Single-residue edits to a nanobody designed against a DUF2202 domain-containing protein

The nanobody covered a surface of helices and loops in the N-terminal part of a DUF2202 domain-containing protein from Planctomycetota. This surface combined an aliphatic patch, exposed loop backbone and several charged side chains. All structures and effects on binding described here were computed, not measured in a laboratory.

Target sequence: MYATNDNSIDLLRLWEEEKLARDVYNTLAKTSSQMVFRNIARAESQHMQSVGRLIGGSGAGLQRSSNTPGVFVTPEYQRLYQNLIAEGSRSPLDALKVGAKIEEMDIADLRKQLAAASDPQTRQVLERLMQASHNHLRAFASQIASQGSSYRAQFLTQADFDAIANSSGNGQGRQGAGSGGNGFGVGNGAGGNGRGRGAGGGQGNGGRGNGARGNGGRGPA

Starting nanobody sequence: EVQLVESGGGLVQAGGSLRLSCAASGSISSDNLMGWYRQAPGKQRVVVASINTGGLTLYSNSVKGRFTISRDNAKNTVYLQMNSLKPEDTAVYYCWLQNGFYNRYWGQGTQVTVSS

Structure prediction before any mutation:
């Protein structure tokens, strides 16, 4: 019997993707001094723990060499990390654009994972990660727009990106899970501004790619 | 196209050891990821251990210190040495190879049963 390519759940990929986000954001936090990176990196660490528990372990769920900052077992993530660090180190604006790029990539991958997941516990974790990634995307989009710039989507359609960026960050008050800057759902702690709980089963608001795309998203749903 | 042939499963008492092997053949990239997943009854398939061609490894925390993954790149063969086996290690173990984010291949699976 031979293996075939499939769309099954890939928790290793998801775990390393969250690690990629954490490691990039921690690096960019040092070079750009923008607080959004520190706050979101804490959330990514919580996401790694949640995925690790699905894999069958406590804490990080995976061991040592995978926890080293900037070191990945998956060759594609290793190359992506190096490229994103180089790209995001060119300027504070480029750092924010790298953040948006990572979050839209994570949303796209989470959509695929949710389409394949049937286990309720797994779905619950993925939905919370999805909501958090929506919040992170809104945060980066807002800061890009506040600098008079715009972001061209690279993993989502522009309509999808704009719909998320312009949607309300109104969460259900799940700030505790993201105490390091918002992990699951809305973070109402010190670092979780504008992060909604996500309309878990909801659709984002329809696409609204208006001026300052995505920086008005604190308003209505 | 990739073919994966697993061997080494079986029944073992708690505290015992087993060694799984998986030989890969076909169109295998020089920079790939191999590993083992397992699926216990009623559970989703989850990663146990992975190893890339450079020898960098990942282990599930649940098998930390008990299982050792290794590979022979010349034979495209991955091994899983399972020591100090526990009843919760009972599962179907699948060999797995990835040549990119979406090019994943699975073996047929081999049953490992750990009796108390």

Residues are numbered sequentially along each chain, not by an antibody scheme. Each candidate carried one edit to the baseline, the best nanobody design at that point.

The first candidate, N103Y, changed a CDR3 asparagine that had no persistent contact with the target. Its affinity was estimated to be far lower than that of the baseline. No reliable binding pose emerged, and the contacts did not explain the loss.

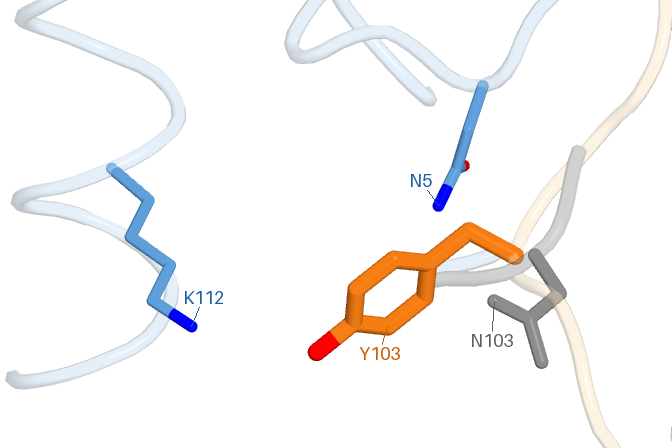
N103Y overlaid on the baseline pose, with the old side chain gray, the new one orange and target N5 and K112 blue. Here and below, any dashes link polar atoms that lie close in one sampled model; a bond that most other predictions lack is treated as absent in the text.

L56G removed a CDR2 side chain that rested on target V71 and V73. Much weaker binding was computed, and the nanobody could not be placed with confidence. Glycine probably left these valines without a hydrophobic partner and may also have loosened the loop.

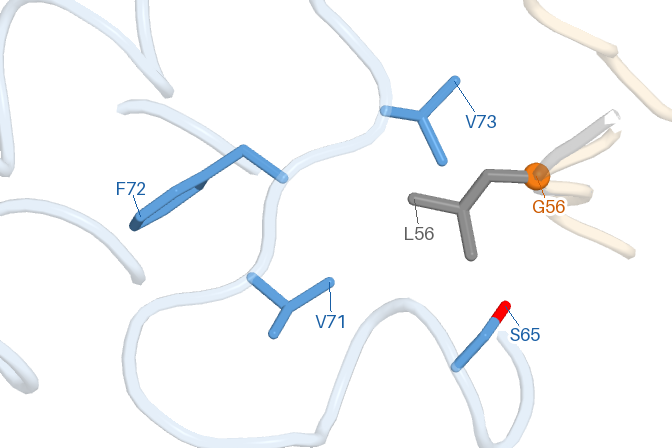
L56G overlaid on the baseline pose near target V71, F72 and V73.

Y105R replaced a CDR3 tyrosine that only grazed target T4. Predicted binding deteriorated sharply, leaving no dependable pose. So marginal a contact did not account for this, although the ring may have supported the loop's shape.

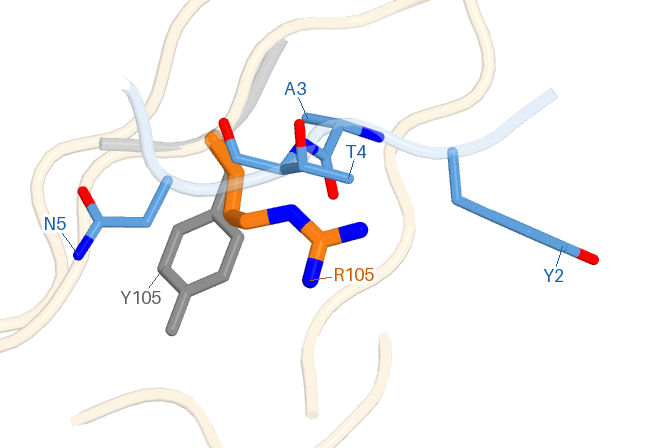
Y105R overlaid on the baseline pose near target Y2, A3, T4 and N5.

L33W enlarged a CDR1 leucine that packed against target V73. The edit was predicted to be strongly affinity-reducing. The complex became poorly defined, possibly because the indole ring was too large for the space beside V73.

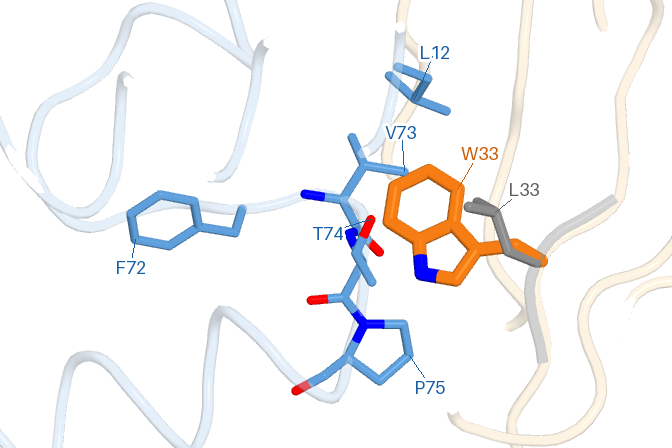
L33W overlaid on the baseline pose near target V73, T74 and P75.

L58N altered a CDR2 leucine nestled among target L12, L62, S66 and V73. This candidate's affinity was estimated to be far below the baseline's, and no convincing pose was found. Asparagine is close to leucine in size, so the likely cause was a polar amide in a largely hydrophobic site.

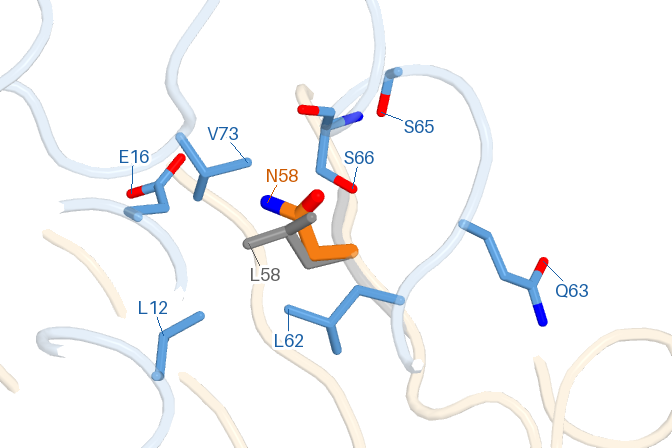
L58N overlaid on the baseline pose near target L12, L62, S66 and V73.

L33Y put tyrosine in place of the CDR1 leucine touching target V73. Computed binding was much weaker, and the nanobody's placement was uncertain. Together with L33W, this suggested that the site accommodated a branched aliphatic group better than a large, rigid ring.

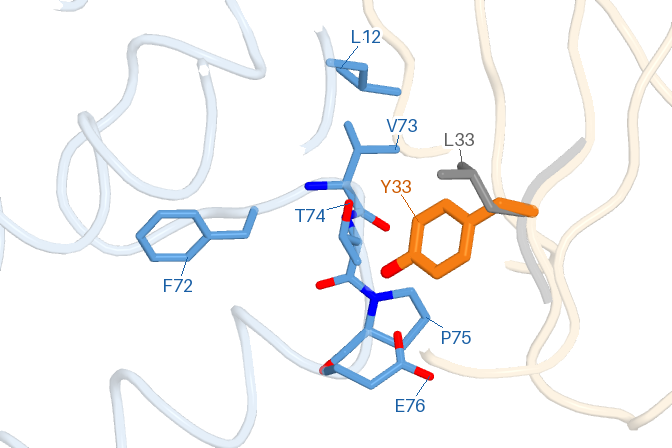
L33Y overlaid on the baseline pose near target V73, T74, P75 and E76.

D31K reversed the charge of a CDR1 aspartate that lay against target P75 and formed a salt bridge with target R79. Modelled binding deteriorated severely, with no trustworthy pose. Lysine presumably turned the attraction to R79 into repulsion.

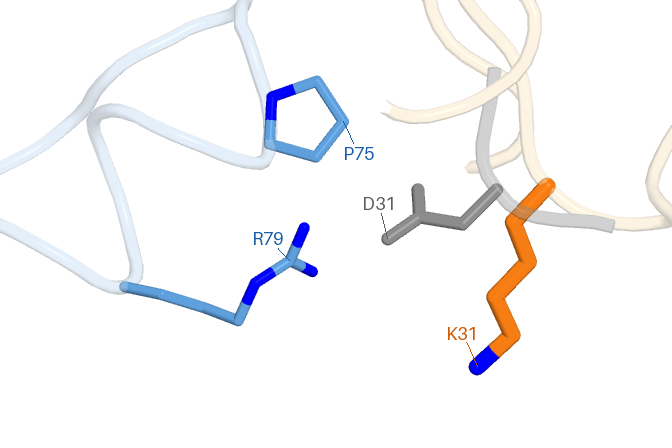
D31K overlaid on the baseline pose near target P75 and R79.

Q98H changed a CDR3 glutamine in only faint contact with target D10 and T74. The edit was predicted to be affinity-enhancing, and the candidate became the baseline. H98 packed against target T74 and E76 and hydrogen-bonded to E76, probably making fuller use of this polar site. Elsewhere, nanobody E1 and L4 gained contacts with target Y2 and A3, respectively, and nanobody V2 formed a backbone hydrogen bond with A3.

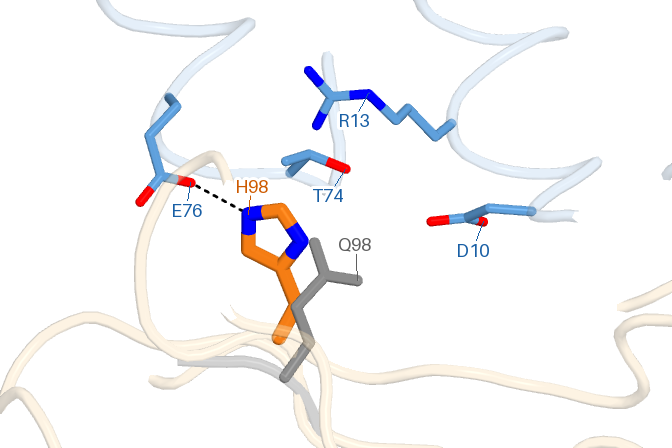
Q98H with target D10, R13, T74 and E76.

H98R replaced that histidine, which engaged target T74 and E76, with arginine. Affinity was estimated to be higher than that of the baseline, and the edit was carried forward. R98 formed a salt bridge with target D10, hydrogen-bonded to target T74 and lay against target R13. The charge pairing apparently outweighed the nearby positive charge of R13. Nanobody N61 also gained contact with target Q63, whereas nanobody Y37 and Q44 lost hydrogen bonds to target D10 and T122, respectively, and nanobody V47 lost its packing against target L12.

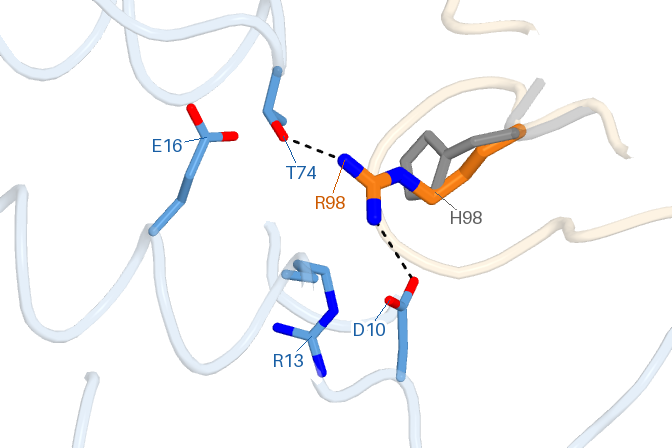
H98R with target D10, R13, E16 and T74, the earlier nanobody overlaid on the new pose.

Y59P altered a CDR2 tyrosine that touched target Q63 and shared a backbone-to-backbone hydrogen bond with it. Predicted binding deteriorated greatly, and no well-defined complex resulted. Proline lacks an amide hydrogen and restricts the main chain, either of which could have disrupted the pairing.

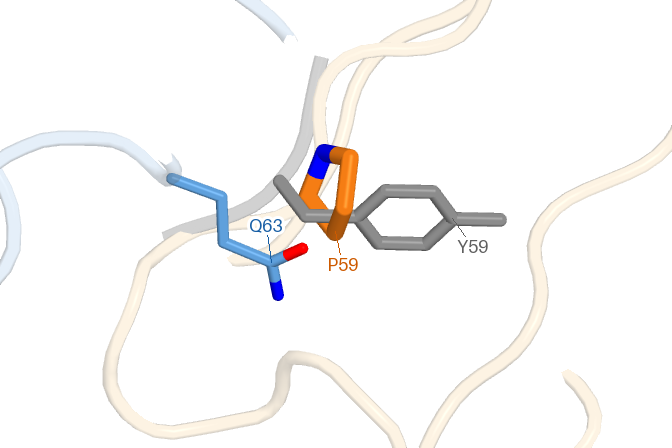
Y59P overlaid on the baseline pose near target Q63.

F101T shrank a CDR3 phenylalanine that contacted target R13, T74, E76 and Y77 and hydrogen-bonded to R13 through its backbone. Tighter binding was computed, and the edit joined R98 in the baseline. T101 packed against target E76 and hydrogen-bonded to it. Nanobody R98 no longer had its charge close to that of target R13, the backbone of nanobody Y59 gained a hydrogen bond to target S66, and nanobody N61 lost contact with target Q63. A hydroxyl partner for E76 and reduced repulsion may have more than repaid the lost aromatic packing.

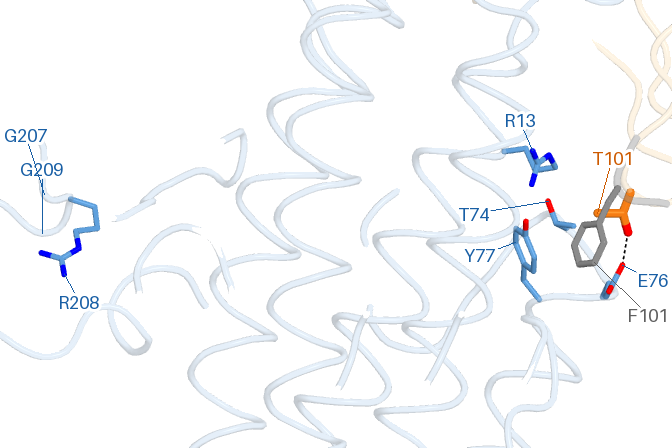
F101T with target R13, T74, E76 and Y77.

R104G removed a CDR3 arginine that lay against target D10 in a salt bridge. It also hydrogen-bonded to the target's S8 side chain, to the S8 and I9 backbone and, through its own backbone, to target N5. The edit was predicted to be strongly affinity-reducing and gave no reliable pose. Loss of the side chain's polar network, perhaps with added loop flexibility, was the likely reason.

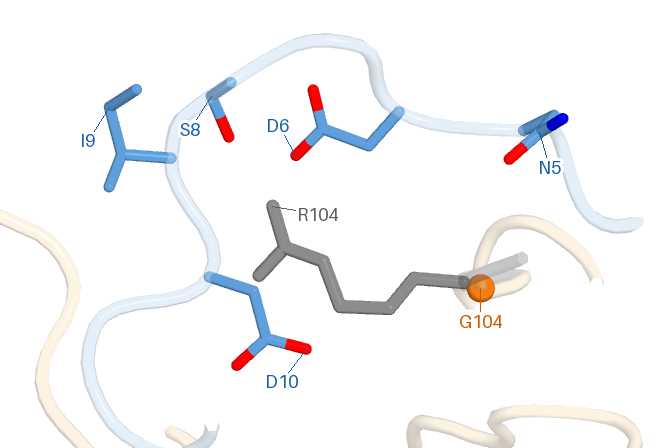
R104G overlaid on the baseline pose near target N5, D6, S8, I9 and D10.

N52W replaced a CDR2 asparagine that hydrogen-bonded to the backbone of target V73. This candidate's estimated affinity was far lower than the baseline's. The nanobody adopted a different pose, with W52 against target R13, T74 and Y77. The bulky ring probably could not fit where the small amide had bonded.

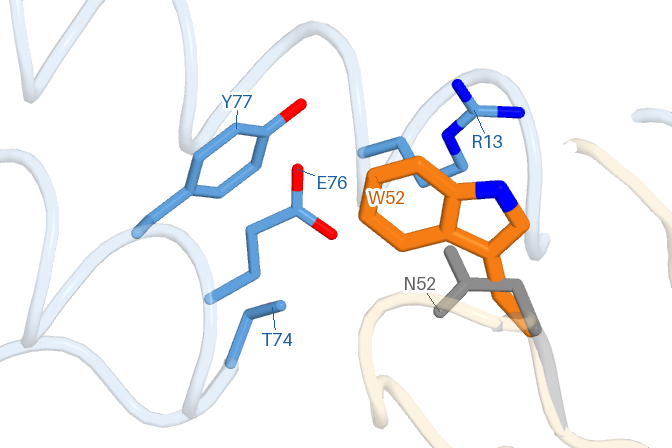
N52W with target R13, T74, E76 and Y77, the earlier nanobody overlaid on the new pose.

L58I exchanged the leucine among target L12, L62, S66 and V73 for its isomer. Computed binding was essentially unaltered, and the baseline kept leucine. I58 touched the same residues, which, considered alongside L58N, suggested that hydrophobicity mattered more here than the position of the branch.

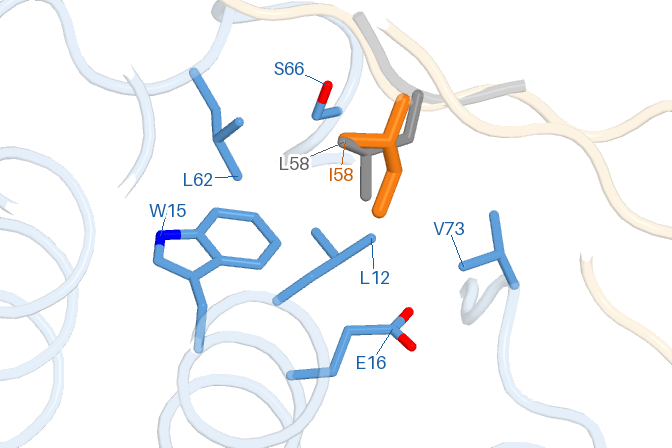
L58I with target L12, L62, S66 and V73.

R98S shortened the arginine that paired with target D10 and contacted target R13 and T74. Modelled binding deteriorated steeply. S98 merely brushed target E76 and was presumably too short to reach D10. Hydrogen bonds from nanobody T101 to target E76 and from nanobody Y59 to target S66 disappeared, as did the packing of nanobody V46 against target G56. New contacts by nanobody L33, Q44 and N61 apparently did not compensate.

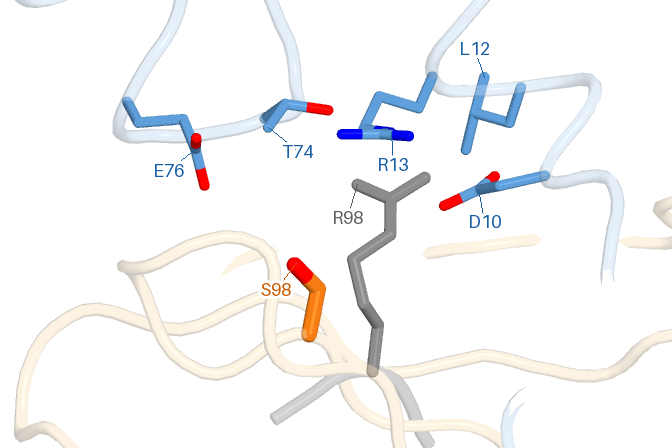
R98S with target D10, R13, T74 and E76.

R98Q restored the original glutamine in place of the arginine paired with target D10, now with T101 present. The edit was predicted to be strongly affinity-reducing, and the binding mode was unresolved. Glutamine is longer than serine but likewise neutral, which supported a role for arginine's charge as well as its reach.

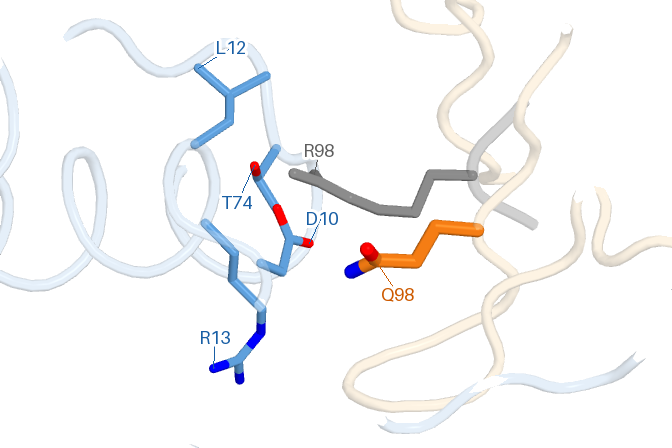
R98Q overlaid on the baseline pose near target D10, R13 and T74.

The best design was Q98R+F101T, with position 98 having passed through histidine. It was predicted to bind far better than the starting nanobody, and its interface was modelled with confidence.

Final nanobody sequence: EVQLVESGGGLVQAGGSLRLSCAASGSISSDNLMGWYRQAPGKQRVVVASINTGGLTLYSNSVKGRFTISRDNAKNTVYLQMNSLKPEDTAVYYCWLRNGTYNRYWGQGTQVTVSS

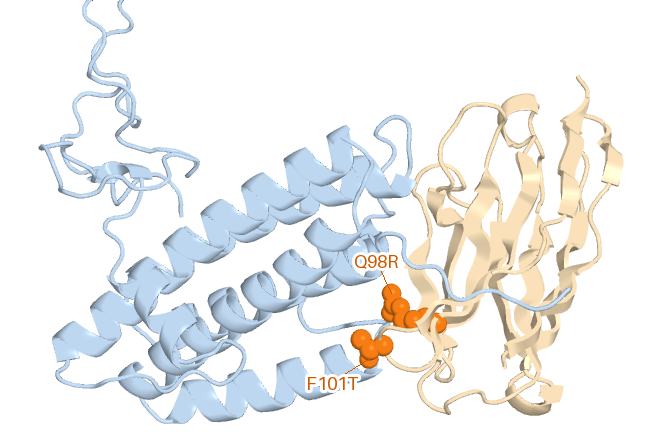
The final complex, with the target pale blue, the nanobody pale orange and the side chains of Q98R+F101T as orange spheres.

Overall, the predictions favored a binder that matched each part of this surface chemically. The charged region was best served by arginines at nanobody positions 98 and 104, both paired with target D10, by a small hydroxyl-bearing residue at 101 facing target E76, and by aspartate at 31 opposite target R79. The hydrophobic patch of target L12, L62, V71 and V73 favored aliphatic side chains at nanobody positions 33, 56 and 58, with isoleucine tolerated at 58. Exposed target backbone at V73 and Q63 was met by a small amide at nanobody position 52 and a main chain free to hydrogen-bond at 59.

The predictions disfavored large aromatic rings at nanobody positions 33 and 52, glycine at 56 and 104, a polar amide at 58, proline at 59, a positive charge at 31, and serine or glutamine in place of R98. They also favored retaining nanobody N103 and Y105, where the edits tried were costly even though these residues made little contact with the target in the starting design.